# Side-chain swaps in a minibinder against a PPOX class oxidoreductase

The target was the TIGR03618 family F420-dependent PPOX class oxidoreductase from a Chloroflexota bacterium.

Target sequence: MTDTRSAASALSSTVRAFLAEPRFATIATVGEDGSPHQAVVWYLLDDEGIVINSAVGRRWPADLVRDGRISVTVPDGTDGYRWVGLDGHVTVLTDQPTAQADIAAMARRYHTDRPDHAEAEIRRFQTQVRISFRVRVNAIHDHLD

Starting binder: SKDGERKYFRIVAKVLYNKYKSDGSVSDEQAKKIIEEAAKILDLSEDEGELFVEVLKDVIKNN

Computed backbone of the complex, before any changes:
């Protein structure tokens, strides 16, 4: 197969810089009956794009395993006219060391100013079964000006 | 759908299998623990529990 890096829509430097901040993303998933479901999630950004993570037992990871279609909105948080939208499909990542490393990295990223809180959260996550999802982006909606 | 539910249960079964296995296998007692934990995590109904057991048996057989 050809270059998988190019299959993910290339994020511009402006979009990448926006997403590099630990913002809160809203994801949309497809329920069993086709109903839309939403959740607010942490994410990681790396060279391959966006990763999200959940404990098993919540609705949205079950949705994504059944139907991998996803839409992601990342608002600025202060300026309502600024946001990035990502449409795509997920790859399910079930390797537990990887999923645990992902949620640990997220906890540290979103609690930069409270590292002892992050470490307590990570210990709690280690008691859970976690799943990571790689968002393969096929459309970018850039509203950053 | 039953296919999507089986796929999700297989992911959970594989993760719990790897958590509980020893010496590359899972004993009957370990399988019982896997089923109990999955039922709690996923809040399984009786029918869902039966499907999970089917899925777990397949995971054990293929590992």

All structures and binding outcomes described here were computed, and none was measured.

## 1. Positions 1, 15 and 42

With lysine in place of Ser1, phenylalanine in place of Val15 and serine in place of Leu42, the binder was predicted to bind more weakly than the starting design. The latter remained the template, the best design so far and the basis for further swaps.

Val15 had rested against the target's Gln96 and Val129, while Ser1 and Leu42 had only grazed the surface. The variant could not be placed reliably on the target. Crowding by the phenyl ring was one possible cause, but no swap was tested alone.

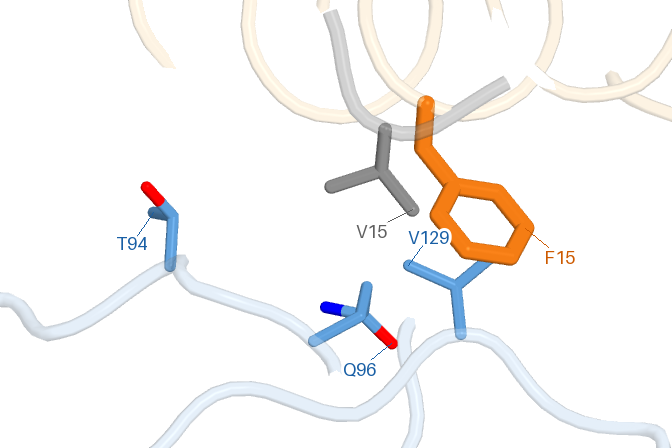
Phenylalanine (orange) in place of the binder's Val15 (gray), with target residues Thr94, Gln96 and Val129 in blue. Only one of the repeated predictions is pictured each time, with dashes for its possible hydrogen bonds; the discussion ignores those that don't recur across predictions.

## 2. Positions 1, 4 and 11

Asparagine in place of Ser1, tryptophan in place of Gly4 and aspartate in place of Ile11 were together strongly disfavored by the calculation, and no dependable binding geometry emerged.

Ile11 had nestled against the target's Val65, Thr94 and Ile131, a largely nonpolar patch where burying a carboxylate would probably be costly. Tryptophan also added bulk near the target's Arg66, which Gly4 had just brushed.

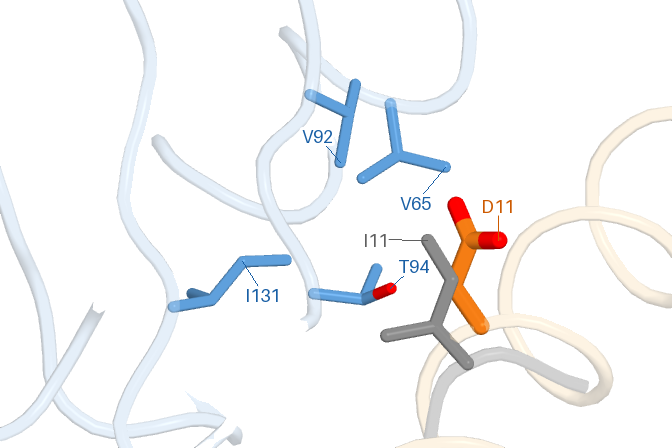
Aspartate in place of Ile11, with target Val65, Val92, Thr94 and Ile131.

## 3. Position 41

With glutamine in place of Ile41, the binder was predicted to bind far more tightly, and this variant became the template.

On the binder's second helix, isoleucine had leaned on the target's Val56. Glutamine instead lay against Gln128 and Val129 in a target loop and hydrogen-bonded to the backbone of Thr127 and Val129. An amide can pair with exposed backbone groups as a hydrocarbon cannot, which likely explained the gain. The binder's Tyr8 also picked up contact with target Val56, and its Leu16 with target Val129.

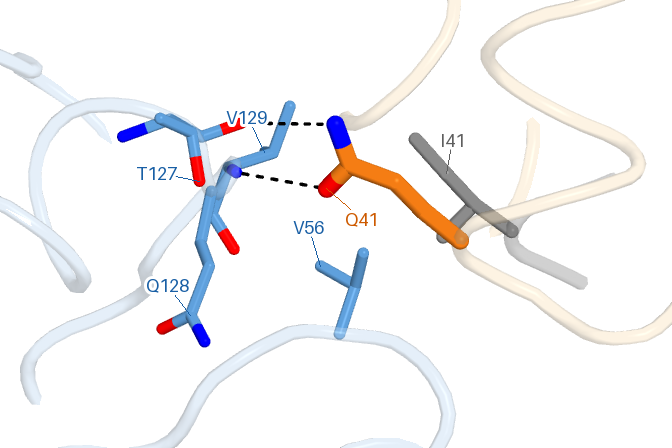
Glutamine in place of Ile41, with target Val56, Thr127, Gln128 and Val129.

## 4. Positions 8, 16 and 42

The modelled interface deteriorated sharply with phenylalanine in place of each of Tyr8, Leu16 and Leu42.

Tyr8 had covered the target's Val56, Ala62 and Val65 and hydrogen-bonded to its Gly57 backbone. Leu16 and Leu42 had met target Val129 and Val56, respectively. The missing hydroxyl or the bulkier replacements for leucine may have spoiled the fit, but the variant's placement was too uncertain to tell.

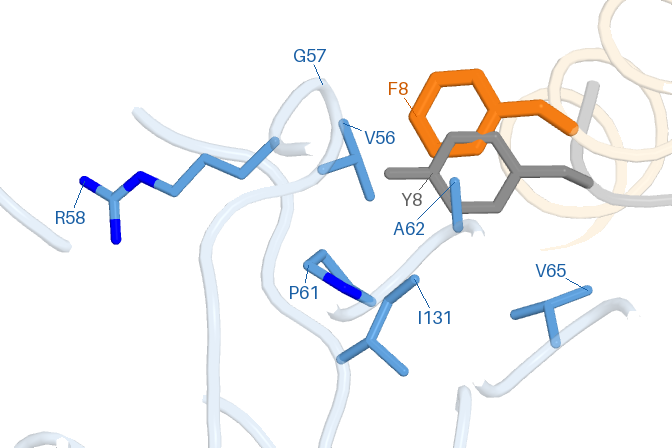
Phenylalanine in place of Tyr8, with target residues including Val56, Gly57, Ala62 and Val65.

## 5. Positions 15, 25 and 42

A variant with alanine in place of Val15, threonine in place of Ser25 and methionine in place of Leu42 was predicted to bind better. All three swaps passed into the template.

Alanine kept valine's contacts with target Gln96 and Val129. Methionine, longer and more flexible than leucine, lay against target Gly57 as well as Val56. Position 25, in a binder loop, had no lasting contact before or after. Elsewhere, Tyr8 gained the target's Pro61 and Ile131, while Gln41 stopped resting on target Val129 but kept its hydrogen bonds. The helices may have settled more snugly, though no single swap could be credited.

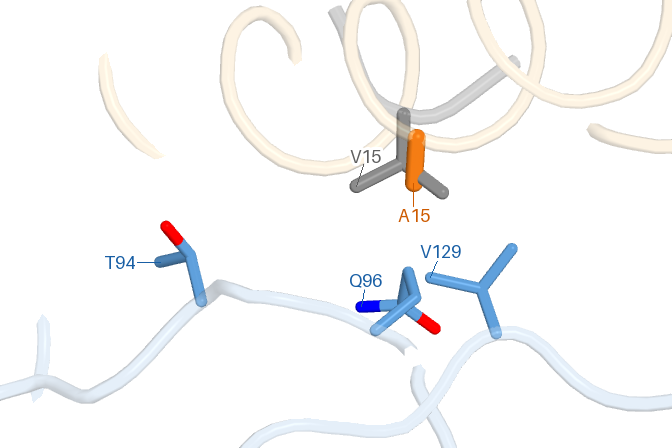
Alanine in place of Val15, with target Thr94, Gln96 and Val129.

## 6. Position 19

Arginine in place of Lys19 left predicted binding about the same and was not kept.

Lysine had skimmed the target's Thr127, whereas arginine hydrogen-bonded to the backbone of Thr127 and Gln128. The cost of ordering a long side chain and stripping its water may have offset those bonds.

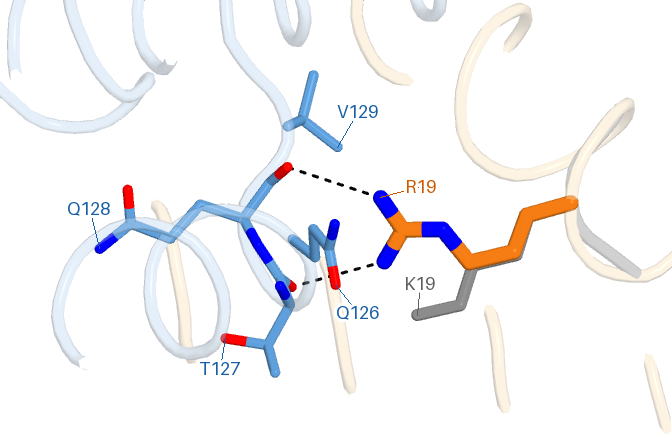
Arginine in place of Lys19, with target Gln126 through Val129.

## 7. Position 48

Aspartate in place of Glu48 was computed to be neutral, so the template stood. The swap shortened a side chain on the binder's third helix while preserving its charge, and neither residue consistently reached the target.

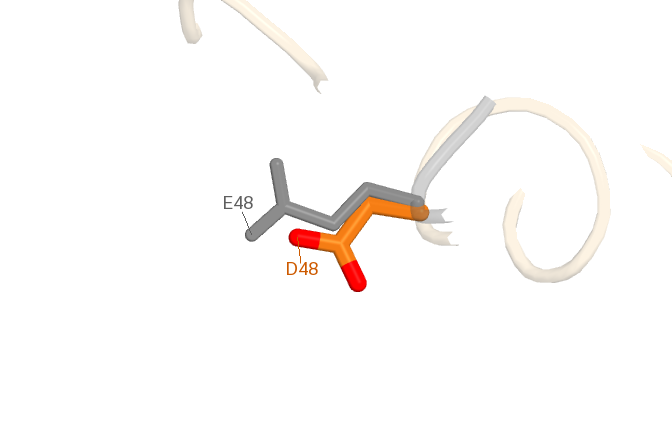
Aspartate in place of Glu48, with no target residue near enough to draw.

## 8. Positions 15, 16 and 42

Combining lysine in place of Ala15, isoleucine in place of Leu16 and alanine in place of Met42 gave a variant predicted to bind far worse, with no well-defined complex.

Ala15 had sat against target Gln96 and Val129, Leu16 against Val129, and Met42 against Val56 and Gly57. Lysine may have been too long for its site, and alanine too short to replace methionine. Isoleucine, which branches closer to the backbone than leucine, could also have contributed.

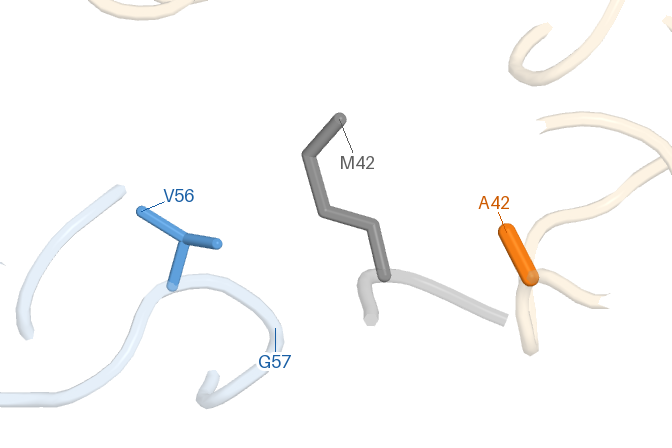
Alanine in place of Met42, overlaid on the template's pose, with target Val56 and Gly57.

## 9. Positions 11, 15 and 42

Glutamine in place of Ile11, phenylalanine in place of Ala15 and proline in place of Met42 were computed to be highly unfavorable as a set.

No trustworthy arrangement remained to inspect, and each swap offered a plausible cause. Glutamine brought polarity to the site facing target Val65 and Ile131, phenylalanine added bulk where alanine had met target Gln96 and Val129, and proline could have distorted the second helix beside target Val56.

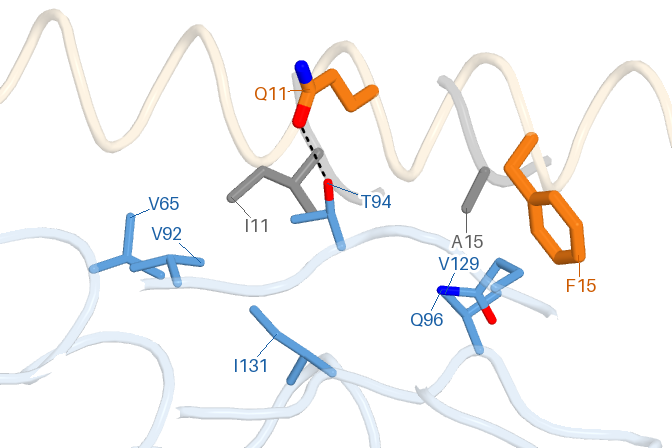
Glutamine in place of Ile11 and phenylalanine in place of Ala15, with target residues including Val65, Gln96, Val129 and Ile131.

## 10. Position 4

With alanine in place of Gly4, the binder was predicted to bind about as well as the template, which was retained.

The new methyl group turned a glancing contact with target Arg66 into a closer one. Meanwhile, Tyr8 moved its hydrogen bond from the target's Gly57 backbone to that of Val56, and the binder's Met42 lost touch with Gly57. These small changes may have cancelled out.

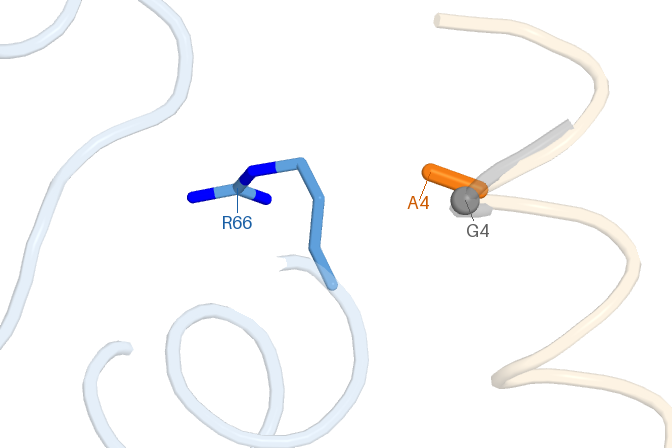
Alanine in place of Gly4, with target Arg66.

## 11. Positions 16, 41 and 42

A variant carrying asparagine in place of Leu16, phenylalanine in place of Gln41 and threonine in place of Met42 was predicted to bind far more weakly.

Its position on the target was unresolved. A phenyl ring cannot reproduce glutamine's hydrogen bonds to the target's Thr127 and Val129 backbone, and the other swaps put polar groups where nonpolar ones had covered target Val129 and Val56. Any of these changes could have mattered.

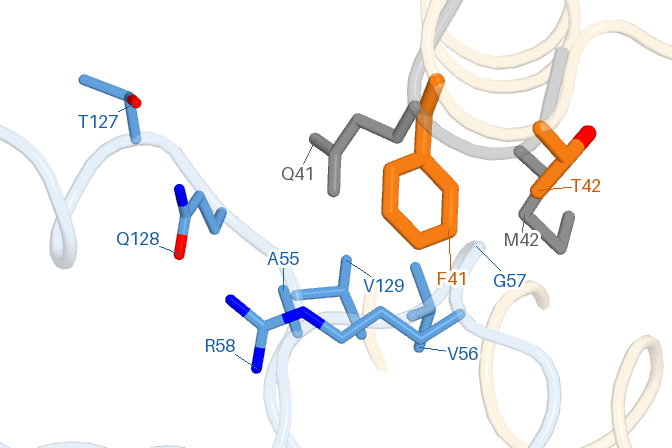
Phenylalanine in place of Gln41 and threonine in place of Met42, overlaid on the template's pose, with target Ala55 through Arg58 and Thr127 through Val129.

## 12. Positions 8, 11 and 37

With phenylalanine in place of Tyr8, valine in place of Ile11 and alanine in place of Glu37, the modelled interface deteriorated greatly.

Phenylalanine kept the ring's contacts but lost the hydrogen bond to target Gly57. Valine fell short of target Ile131, and alanine gave up a faint contact with target Thr127. The binder's Gln41 traded its hydrogen bond to the target's Thr127 backbone for one to Val56, and now lay against Val56 and Val129. Ala15 parted from target Val129. The swaps seemed to have shifted the wider fit, but their shares could not be separated.

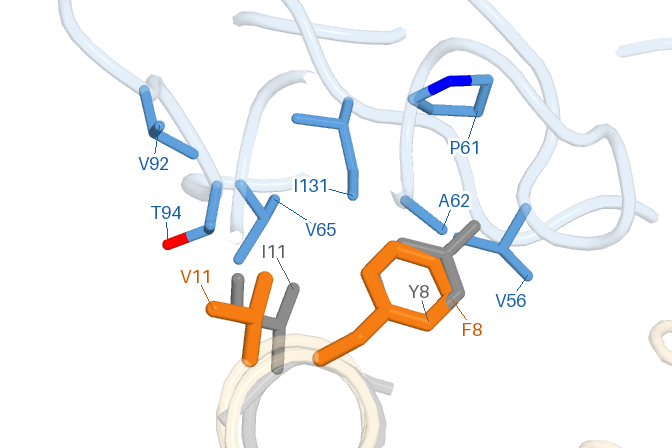
Phenylalanine in place of Tyr8 and valine in place of Ile11, with target residues including Val56, Val65, Thr94 and Ile131.

## 13. Position 46

Lysine in place of Glu46 made no appreciable difference to predicted binding and was set aside. This third-helix position made no sustained contact with the target, which probably explained its tolerance of a reversed charge.

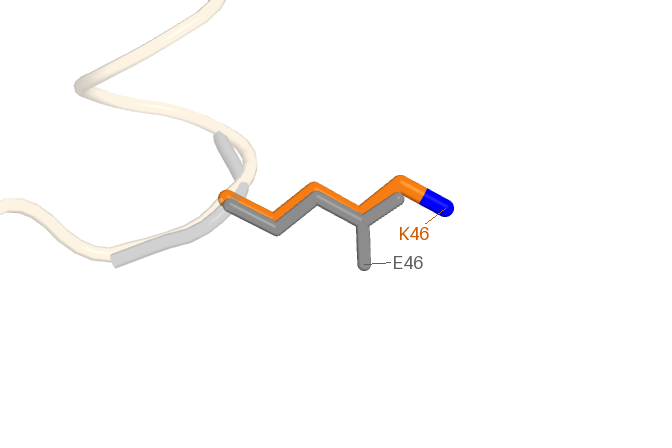
Lysine in place of Glu46, with no target residue close enough to show.

## 14. Position 17

Phenylalanine in place of Tyr17 was neither favored nor disfavored by the calculation, and the template stayed. Although it neighbored Leu16 on the binder's first helix, neither ring engaged the target persistently.

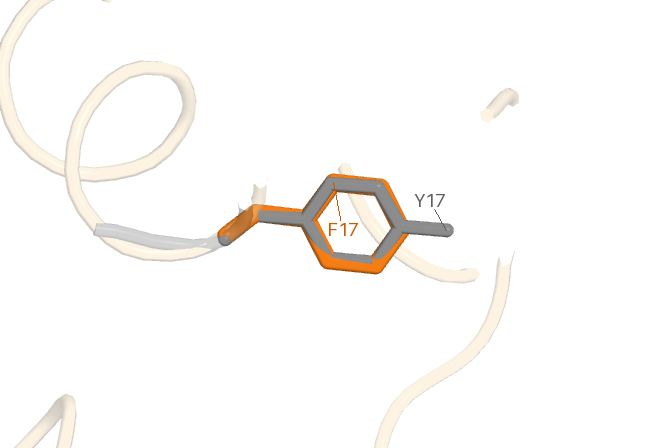
Phenylalanine in place of Tyr17, with no target residue within drawing range.

## 15. Positions 3, 19 and 33

Predicted binding held level with glutamate in place of Asp3, arginine in place of Lys19 and alanine in place of Lys33, and none was adopted.

Positions 3 and 33 lacked stable target contacts throughout. Arginine again hydrogen-bonded to the target's Thr127 backbone without evident benefit.

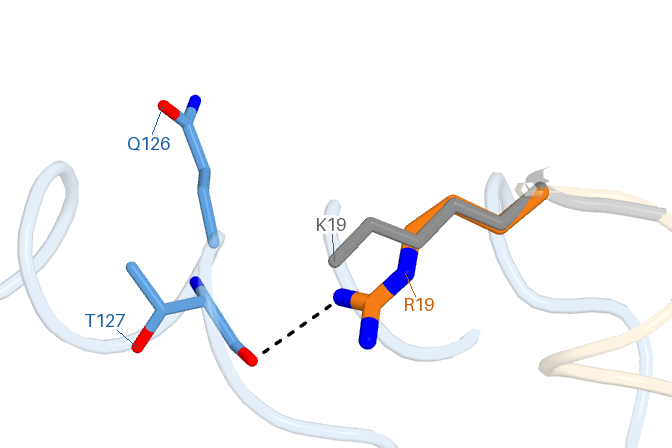
Arginine in place of Lys19, with target Gln126 and Thr127.

## 16. Positions 4, 19 and 48

Alanine in place of Gly4, arginine in place of Lys19 and aspartate in place of Glu48 were computed to be neutral together, as they had been separately. The template was unchanged.

Ala4 met target Arg66, Arg19 bonded to the target's Thr127 and Gln128 backbone, and Asp48 stayed outside the interface. Tyr8 lost its hydrogen bond to target Gly57, suggesting that this bond was either dispensable or compensated by the new contacts.

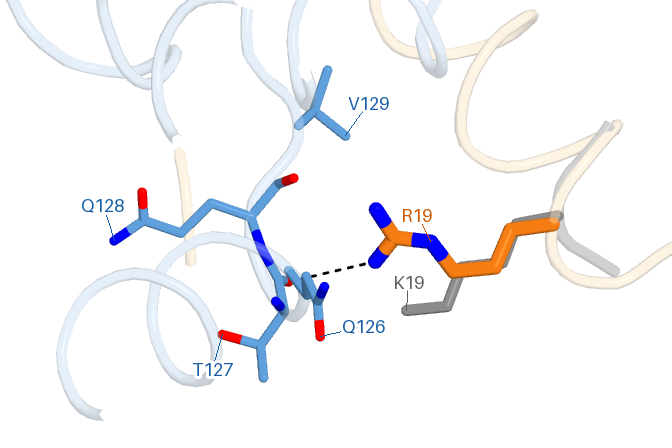
Arginine in place of Lys19, with target Gln126, Thr127, Gln128 and Val129.

## The resulting design and what the target wanted

Variant 5 was the best overall, with glutamine in place of Ile41, alanine in place of Val15, threonine in place of Ser25 and methionine in place of Leu42. It was predicted to bind far better than the starting design, through a confidently modelled interface.

Final binder: SKDGERKYFRIVAKALYNKYKSDGTVSDEQAKKIIEEAAKQMDLSEDEGELFVEVLKDVIKNN

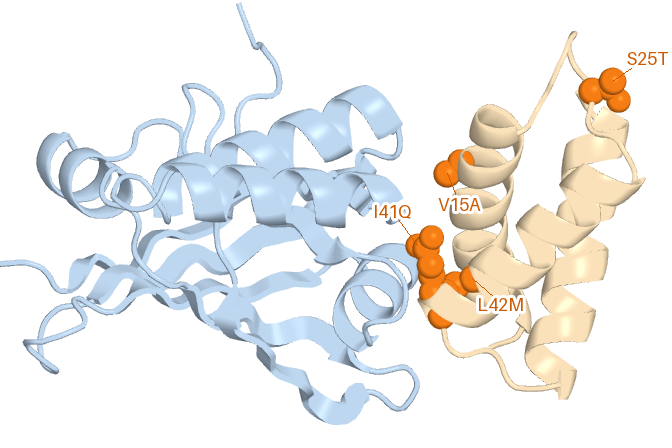
The whole final complex, with the target pale blue, the binder pale orange and side chains that differ from the start as orange spheres.

The predictions favored a mostly nonpolar face on the binder's first helix: tyrosine at 8 over the target's Val56, Pro61, Ala62, Val65 and Ile131, isoleucine at 11 reaching Ile131, and a small residue at 15 with leucine at 16 against Val129. These preferences were tentative, since they came from combined swaps. The binder's Ser1, Lys7 and Val12 also made contacts, but their needs were not established.

The clearest preference was for glutamine at 41, whose amide could bond to the target's backbone at Thr127 and Val129. Beside it, a flexible nonpolar residue such as methionine at 42 appeared to suit target Val56 and Gly57.

The predictions argued against combinations that put phenylalanine at 8, made 11 shorter or polar, enlarged 15, replaced Leu16 or Gln41, or put a small, polar, aromatic or helix-breaking residue at 42. Extra contacts at positions 4 and 19, and single swaps away from the interface, brought no predicted gain.